# Fitting a nanobody to a DUF6197 protein

How do you bind a surface where nonpolar side chains, charges and exposed backbone lie side by side? Covering the first displaces water favorably, but burying the others is costly unless they find new partners. That is the problem posed by the helices and loops of this DUF6197 family protein from Nonomuraea. None of these binders was made or tested; structures and outcomes alike are computed.

Target sequence: MTTLDHHTIRKDAADTLRRLGWHQGNYIAKGPARTRSYRSVCMVEALGRAAGLPPAALGRSKCPAENMIVQWNAAQDLMIEIAAALGYDPGRGLNPRGFLTNWNDTKGRTFGEVLGALEGGGSA

Starting nanobody: QVQLVESGGGLVQPGGSLRLSCAASRSISGLMWMGWYRQAPGKERESVASHFGSSYIYYADSVKGRFTISRDNAKNTVYLQMNSLKPEDTAVYYCTTDTDGGDGFSWGQGTQVTVSS

The predicted pose of the binder on its target:
């Protein structure tokens, strides 16, 4: 699998949030290590899971392994696509991941807005 | 934390070119983000160019068409090729990279670029 379909990954990320629950404040809701894969997650974590990356991979500054570079690059491309649709300005000193985590964690953010951002190009 | 060292700055006439280098102490292969910023006296630090993921590149409007960011993973080095330099490009130039956890940047010490009018 040398090229990943962005539309499929975005849909799968939204479905991951529907299945696990949406979380603000951390990539993965706090809890016992044995339940890590089943606890609620933020939009960035859901995107990483949907791209085929291990838990918490998108919280790191580097790809977790050489054999995951295709998944890693797809997730990076998608973060910029989604961030741009939400008004991300690369001149302001955040990278797209930081922008998305801040947007996800904004007081008053709704689950519907987050699902829309993942599936449909960034409607708030 | 990766350590970053900029080089290649100097004094150049308007219309000239310089190539800045940013050497990293660790592998830059697979890094999420790297960028170049500059700060002129009395001005706020501004983003000049950045590379996110595999292929996304940002340039500030003031440098588009004149500056090119590139990276050489084998040499663990990021470059900023600056052509058609103007007095307005005079600044200290910094390279930077993302850190784990996304809570900060690692910065170099900076390299001075002076374009004499």
């Amino acid at each position: 699998m040398t090229t990943l379909d962005h539309h499929t990954i975005r849909k799968d990320a939204a479905d991951t949030l529907r299945r696990l629950g949406w979380h603000q404040g951390n990539y993965i809701a706090k809890g016992p290590a044995r339940t890590r894969s089943y606890r609620s997650v933020c939009m960035v974590e859901a995107l990483g899971r949907a791209a085929g990356l291990p838990p918490a991979a998108l919280g790191r500054s580097k790809c977790p392994a050489e054999n995951m570079i295709v998944q890693w690059n797809a997730a990076q491309d998608l973060m910029i696509e989604i961030a741009a649709a939400l008004g991300y300005d690369p001149g302001r000193g955040l990278n797209p991941r930081g922008f998305l985590t801040n947007w996800n964690d904004t007081k008053g953010r709704t689950f519907g807005e987050v699902l829309g951002a993942l599936e449909g190009g960034g409607s708030a | 934390q990766v350590q970053l060292v900029e080089s290649g700055g100097g004094l150049v006439q308007p219309g000239g070119s310089l190539r800045l280098s940013c050497a990293a102490s660790r592998s830059i292969s697979g890094l999420m983000w790297m960028g170049w910023y500059r700060q002129a006296p009395g001005k706020e630090r501004e983003s000049v160019a950045s590379h996110f993921g595999s292929s996304y590149i940002y340039y500030a409007d003031s440098v588009k068409g004149r500056f090119t960011i590139s990276r050489d993973n084998a040499k663990n080095t990021v470059y900023l090729q600056m052509n058609s330099l103007k007095p307005e490009d005079t600044a200290v130039y910094y390279c930077t990279t993302d850190t784990d956890g996304g809570d900060g940047f690692s910065w170099g010490q900076g390299t001075q670029v002076t374009v004499s009018s």

Numbering is sequential along each chain. Each step mutates the incumbent, the best nanobody so far.

## Step 1: Y58R/G101F

In the binder, Y58 of CDR2 rests on target P90 and G91, while G101 of CDR3 makes a backbone hydrogen bond with target G59. Does Y58R/G101F damage the interface?

Yes, predicted binding suffers, and the variant cannot be placed reliably. Losing the flat ring or crowding the backbone contact could each be responsible.

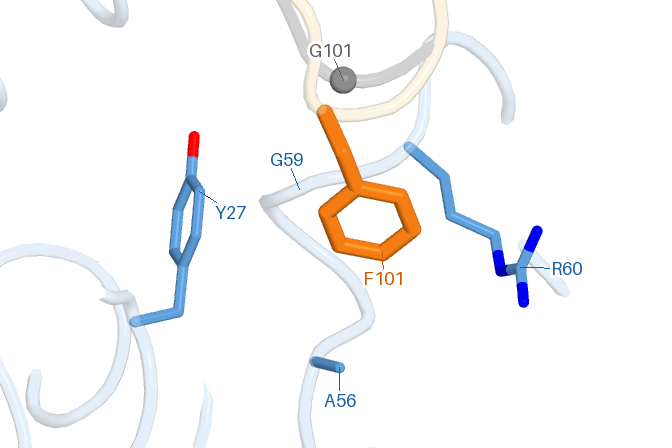
G101F near target Y27, G59 and R60, with the old side chain gray, the new one orange and target residues blue. The close-ups each come from a single predicted structure, whose polar contacts are dashed; the text follows the consensus of the predictions, so the two can differ.

## Step 2: Y56F/Y58L

Binder Y56 leans on target I80, and Y58 on the target's P90 loop. True or false: Y56F/Y58L would outperform the incumbent?

False, it is predicted to fall far behind, with no dependable binding position. Both replacements are nonpolar, so greasiness alone seems insufficient here.

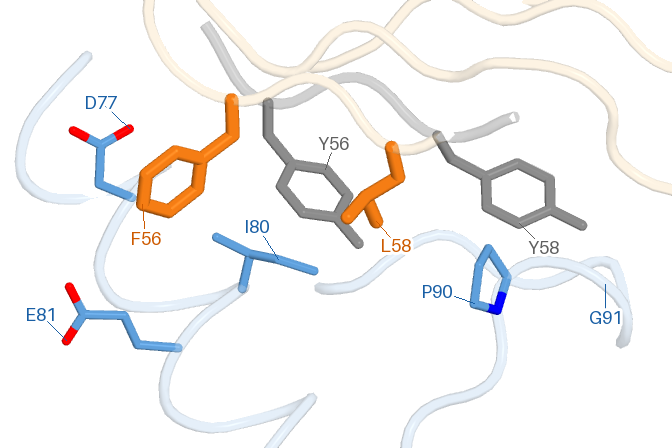
Y56F/Y58L near target I80, E81, P90 and G91.

## Step 3: F52K

Binder F52, in CDR2, touches target Q76, N95 and P96. How is binding affected by F52K?

Very negatively, in the prediction, and the pose becomes uncertain. Lysine probably brings an unpaired charge into a sheltered spot near target R97.

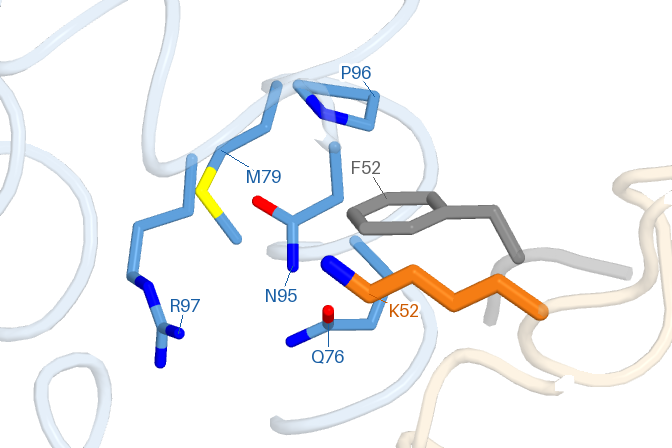
F52K laid onto the earlier pose, near target Q76, N95, P96 and R97.

## Step 4: G53Y

Next door, binder G53 only grazes target Q76. Does G53Y gain or lose affinity?

It loses a great deal of predicted affinity, and no convincing complex emerges. There may be no room for a ring, or the turn may need glycine's flexibility.

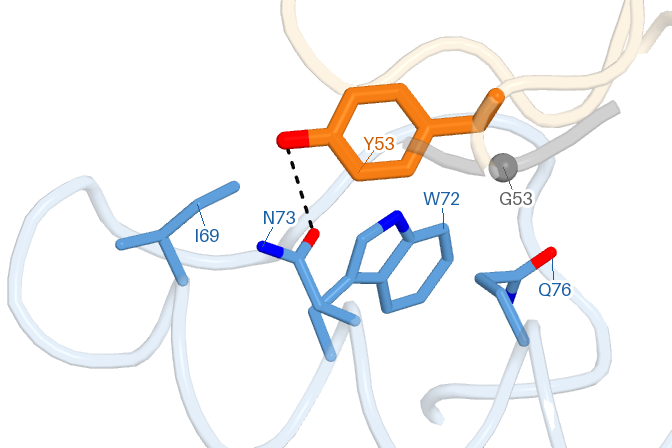
G53Y near target W72, N73 and Q76.

## Step 5: G30A/Y56V

The backbone of binder G30, in CDR1, hydrogen-bonds to target C63 and W72; Y56 meets target I80. Is G30A/Y56V an improvement?

No, a large predicted regression, without a trustworthy pose. Alanine might strain the loop, or valine might fall short of its partner.

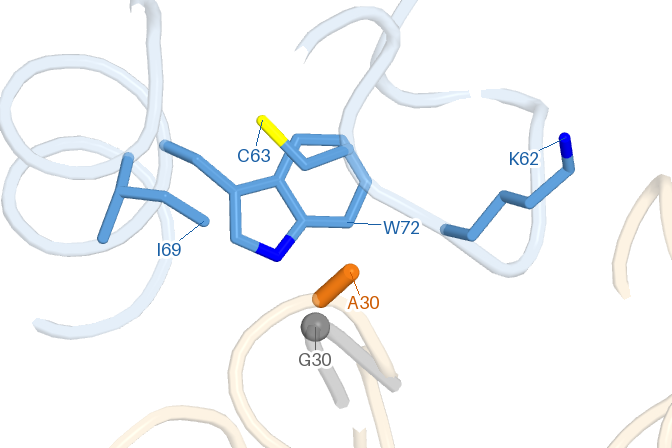
G30A near target K62, C63 and W72.

## Step 6: F52L

Return to binder F52, against target Q76, N95 and P96. Is F52L a tighter or a looser binder?

Much tighter, by prediction, and it becomes the incumbent. L52 contacts target I80, P90 and P96, and binder M32 now reaches target M79, I80 and P96, although CDR1 gives up contacts with target K62 and C63. A smaller, branched side chain apparently lets both residues settle into the nonpolar patch.

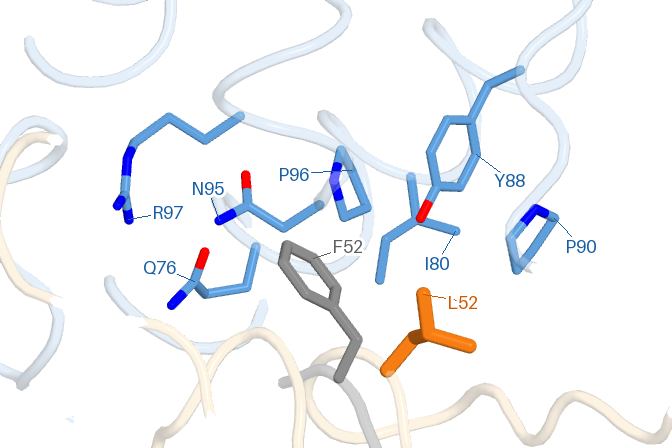
F52L near target Q76, I80, P90 and P96.

## Step 7: S55P

Binder S55, in CDR2, hydrogen-bonds to target D77 through both backbone and side chain. Does S55P damage the interface?

Yes, predicted binding suffers badly, and the placement is unreliable. Proline has neither a backbone NH nor a hydroxyl to offer the carboxylate, which is the likely reason.

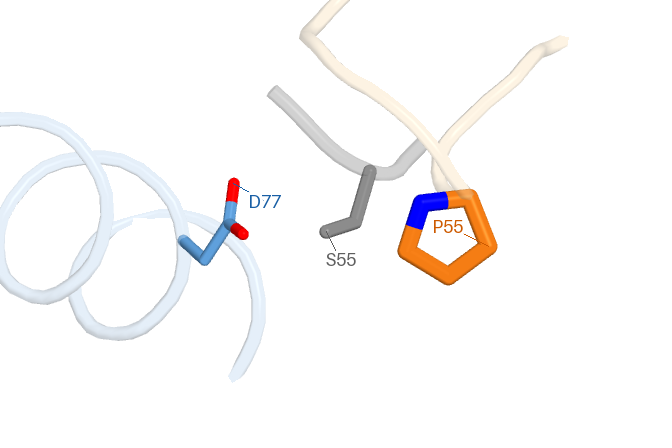
S55P laid onto the earlier pose, beside target D77.

## Step 8: L52F/D103Y

Binder L52 sits against target I80, P90 and P96, and D103 of CDR3 against target L94. True or false: L52F/D103Y would outperform the incumbent?

False, it is expected to underperform. The pose shifts: F52 touches target Q76, M79, I80, N95 and P96, while Y103 meets target T101 and hydrogen-bonds to target D105. Binder M32 loses target I80 and P96, suggesting that the ring again obstructs it, though Y103 may contribute.

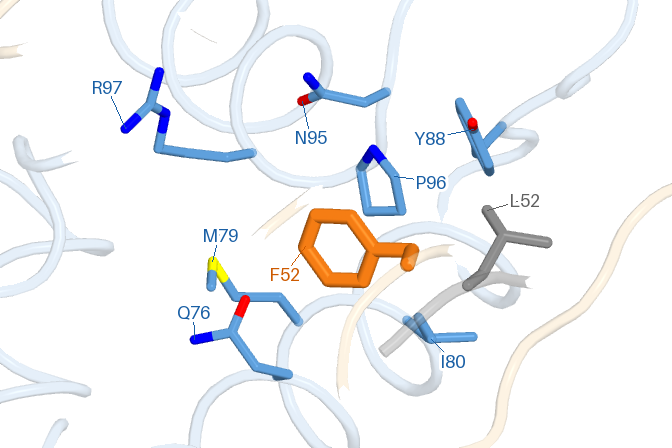
L52F near target Q76, M79, I80 and P96.

## Step 9: M32L

Binder M32, in CDR1, lies against target Q76, M79, I80 and P96. How is binding affected by M32L?

Positively, the prediction says, so we keep it. Leucine retains those partners and adds target R97. Being less flexible than methionine, it may fill the same space at a lower entropic cost.

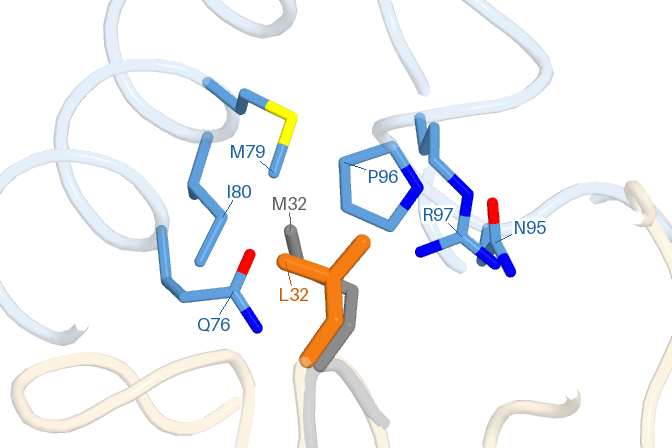
M32L near target M79, I80, P96 and R97.

## Step 10: L52N/G53Y

Binder L52 occupies the nonpolar patch, while G53 brushes target Q76, D77 and I80. Does L52N/G53Y gain or lose affinity?

Predicted affinity drops steeply, and no clear pose remains. G53Y was already harmful alone, so we cannot tell what the polar asparagine costs.

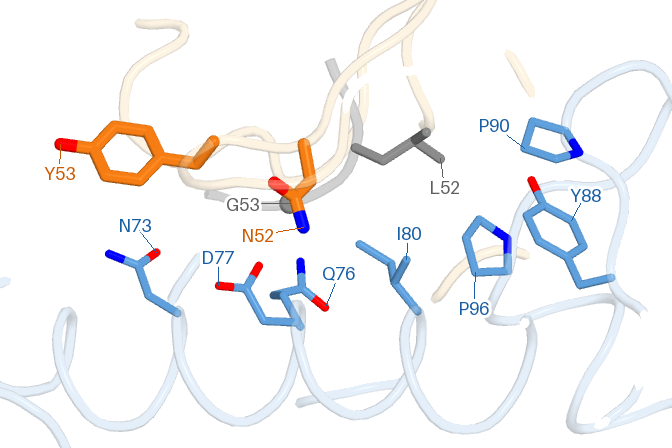
L52N/G53Y laid onto the earlier pose, near target Q76, I80, P90 and P96.

## Step 11: Y58N/D100W

Binder Y58 covers target P90 and G91. D100, in CDR3, forms a salt bridge with target R60 and hydrogen-bonds to target S61. Is Y58N/D100W an improvement?

No, a severe predicted regression, leaving the docking in doubt. Tryptophan cannot replace the carboxylate's interactions, and asparagine offers little flat surface; either could explain it.

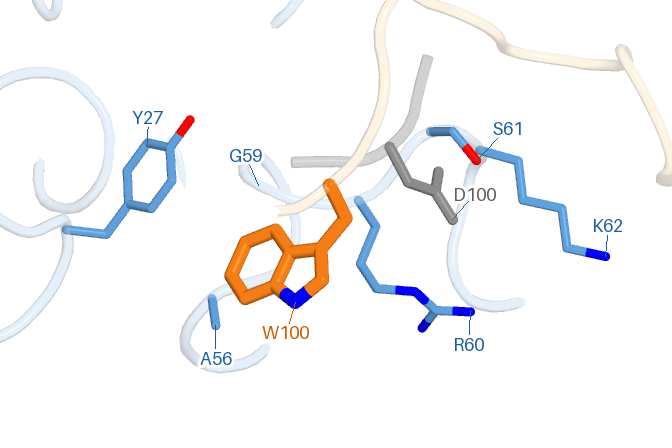
D100W near target G59, R60 and S61.

## Step 12: W33K/S55K

Binder W33, in CDR1, touches target P90, and S55 hydrogen-bonds to target D77. Is W33K/S55K tighter or looser?

Tighter, as modelled, and both mutations carry forward. K33 lies along target P96 and hydrogen-bonds to target Y88 and the backbone of P90 and G93. K55 rests on target D77 and forms a salt bridge with E81. Binder framework residues Y37 and S47 also engage the target's G91–L94 stretch, while CDR3 loses some contacts. Each lysine finds oxygen partners, plausibly repaying its desolvation, but their effects cannot be separated.

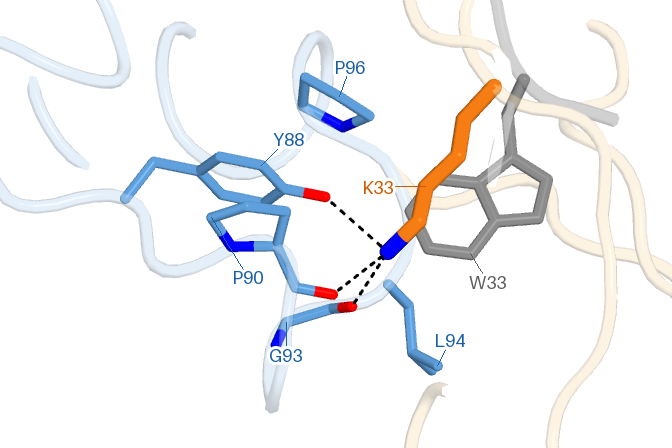
W33K near target Y88, P90, G93 and P96.

## Step 13: G30K/F105H

Binder G30 makes a backbone hydrogen bond to target W72, and F105 of CDR3 covers target L94 and N95. Does G30K/F105H damage the interface?

Yes, predicted binding suffers. K30 gains contact with target C63, I69 and Q76, but H105 keeps only target L94, and binder R26, S47 and G102 lose hydrogen bonds. The local gains seem to be outweighed elsewhere.

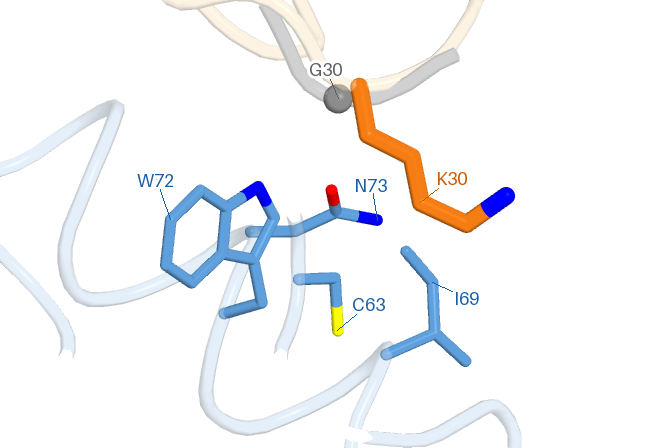
G30K near target C63, I69 and W72.

## Step 14: D103N

Binder D103 now just skims target N95, G98 and N102. True or false: D103N would outperform the incumbent?

False, the two roughly tie in predicted binding, so the incumbent stays. N103 hydrogen-bonds to target N102, but at this loosely engaged position the bond probably just replaces one to water.

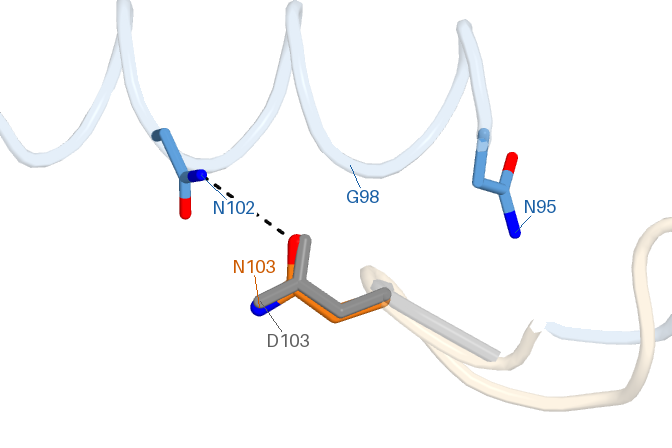
D103N near target N95, G98 and N102.

## Step 15: S54T/T99V

Binder S54, in CDR2, touches target N73 and hydrogen-bonds to D77. The backbone of T99, in CDR3, bonds to target R97. How is binding affected by S54T/T99V?

Negatively, according to the prediction. Both new residues preserve those interactions, so local contacts do not explain it. Binder K33 and Y37 lose their bonds to target G93, and R26 its bond to the target S61 backbone, perhaps through a small repositioning.

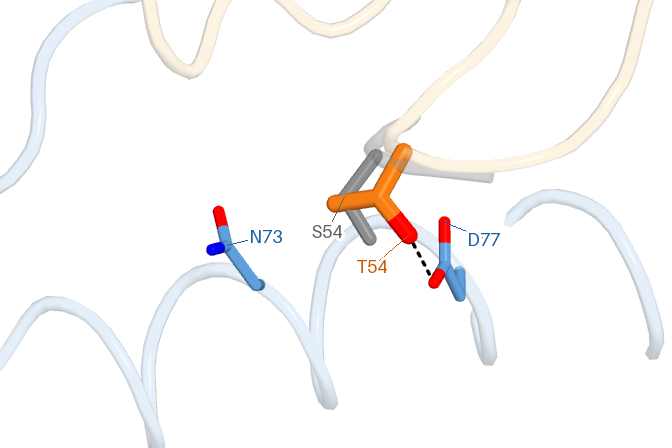
S54T near target N73 and D77.

## Step 16: G30L/T99Y

Binder G30 and T99 use their backbones to hold target W72 and R97, respectively. Does G30L/T99Y gain or lose affinity?

It loses predicted affinity. L30 nestles against target I69 and W72, but Y99 drops the R97 bond and scarcely reaches target S61 and K62. Binder R26 also lets go of target S61, and K33 of G93. The added bulk may displace the loops.

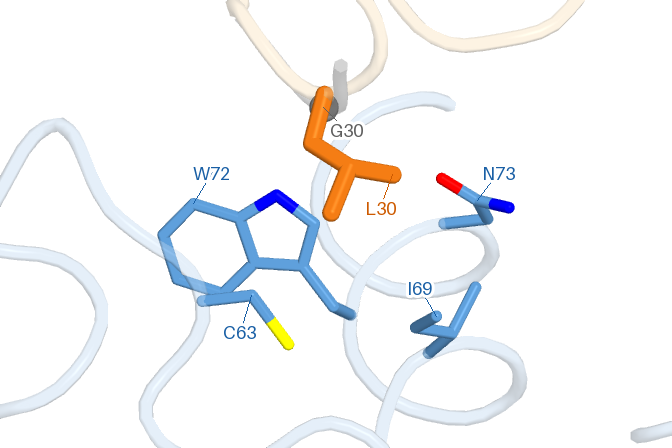
G30L near target C63, I69 and W72.

## What this target wants

The best design comes from step 12 and carries M32L/W33K/F52L/S55K. It is predicted to bind far better than the start, with a confidently modelled interface.

Final nanobody: QVQLVESGGGLVQPGGSLRLSCAASRSISGLLKMGWYRQAPGKERESVASHLGSKYIYYADSVKGRFTISRDNAKNTVYLQMNSLKPEDTAVYYCTTDTDGGDGFSWGQGTQVTVSS

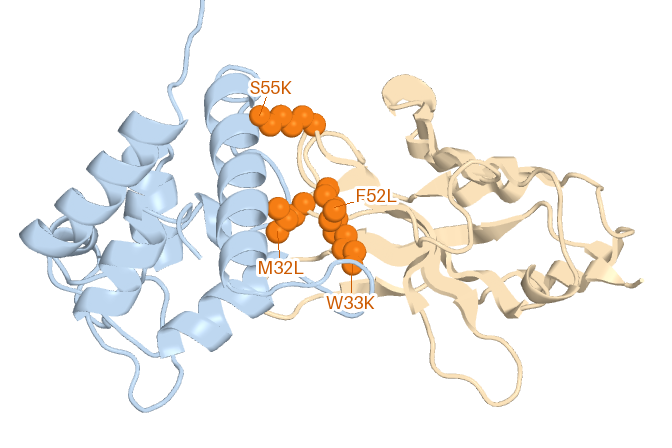
The final complex, target pale blue and binder pale orange, with side chains that differ from the start as orange spheres.

The predictions favor compact nonpolar side chains at the center: leucines at binder 32 and 52, against the target patch of M79, I80, P90 and P96. Around them they favor matched polar groups. Binder K33 bonds to the target's Y88–G93 loop and K55 to target E81, though these lysines were only tried together. Binder S54 holds target D77, while D98 and D100 meet target R97 and S61.

They also favor keeping the binder's aromatic Y56, Y58 and F105, along with G30, T99 and G101, although every change at these positions came with a second mutation. Binder 103 accepts either aspartate or asparagine. Avoid lysine or phenylalanine at binder 52, tyrosine at 53 and proline at 55, and be wary of bulk that gains local contacts while hydrogen bonds disappear elsewhere.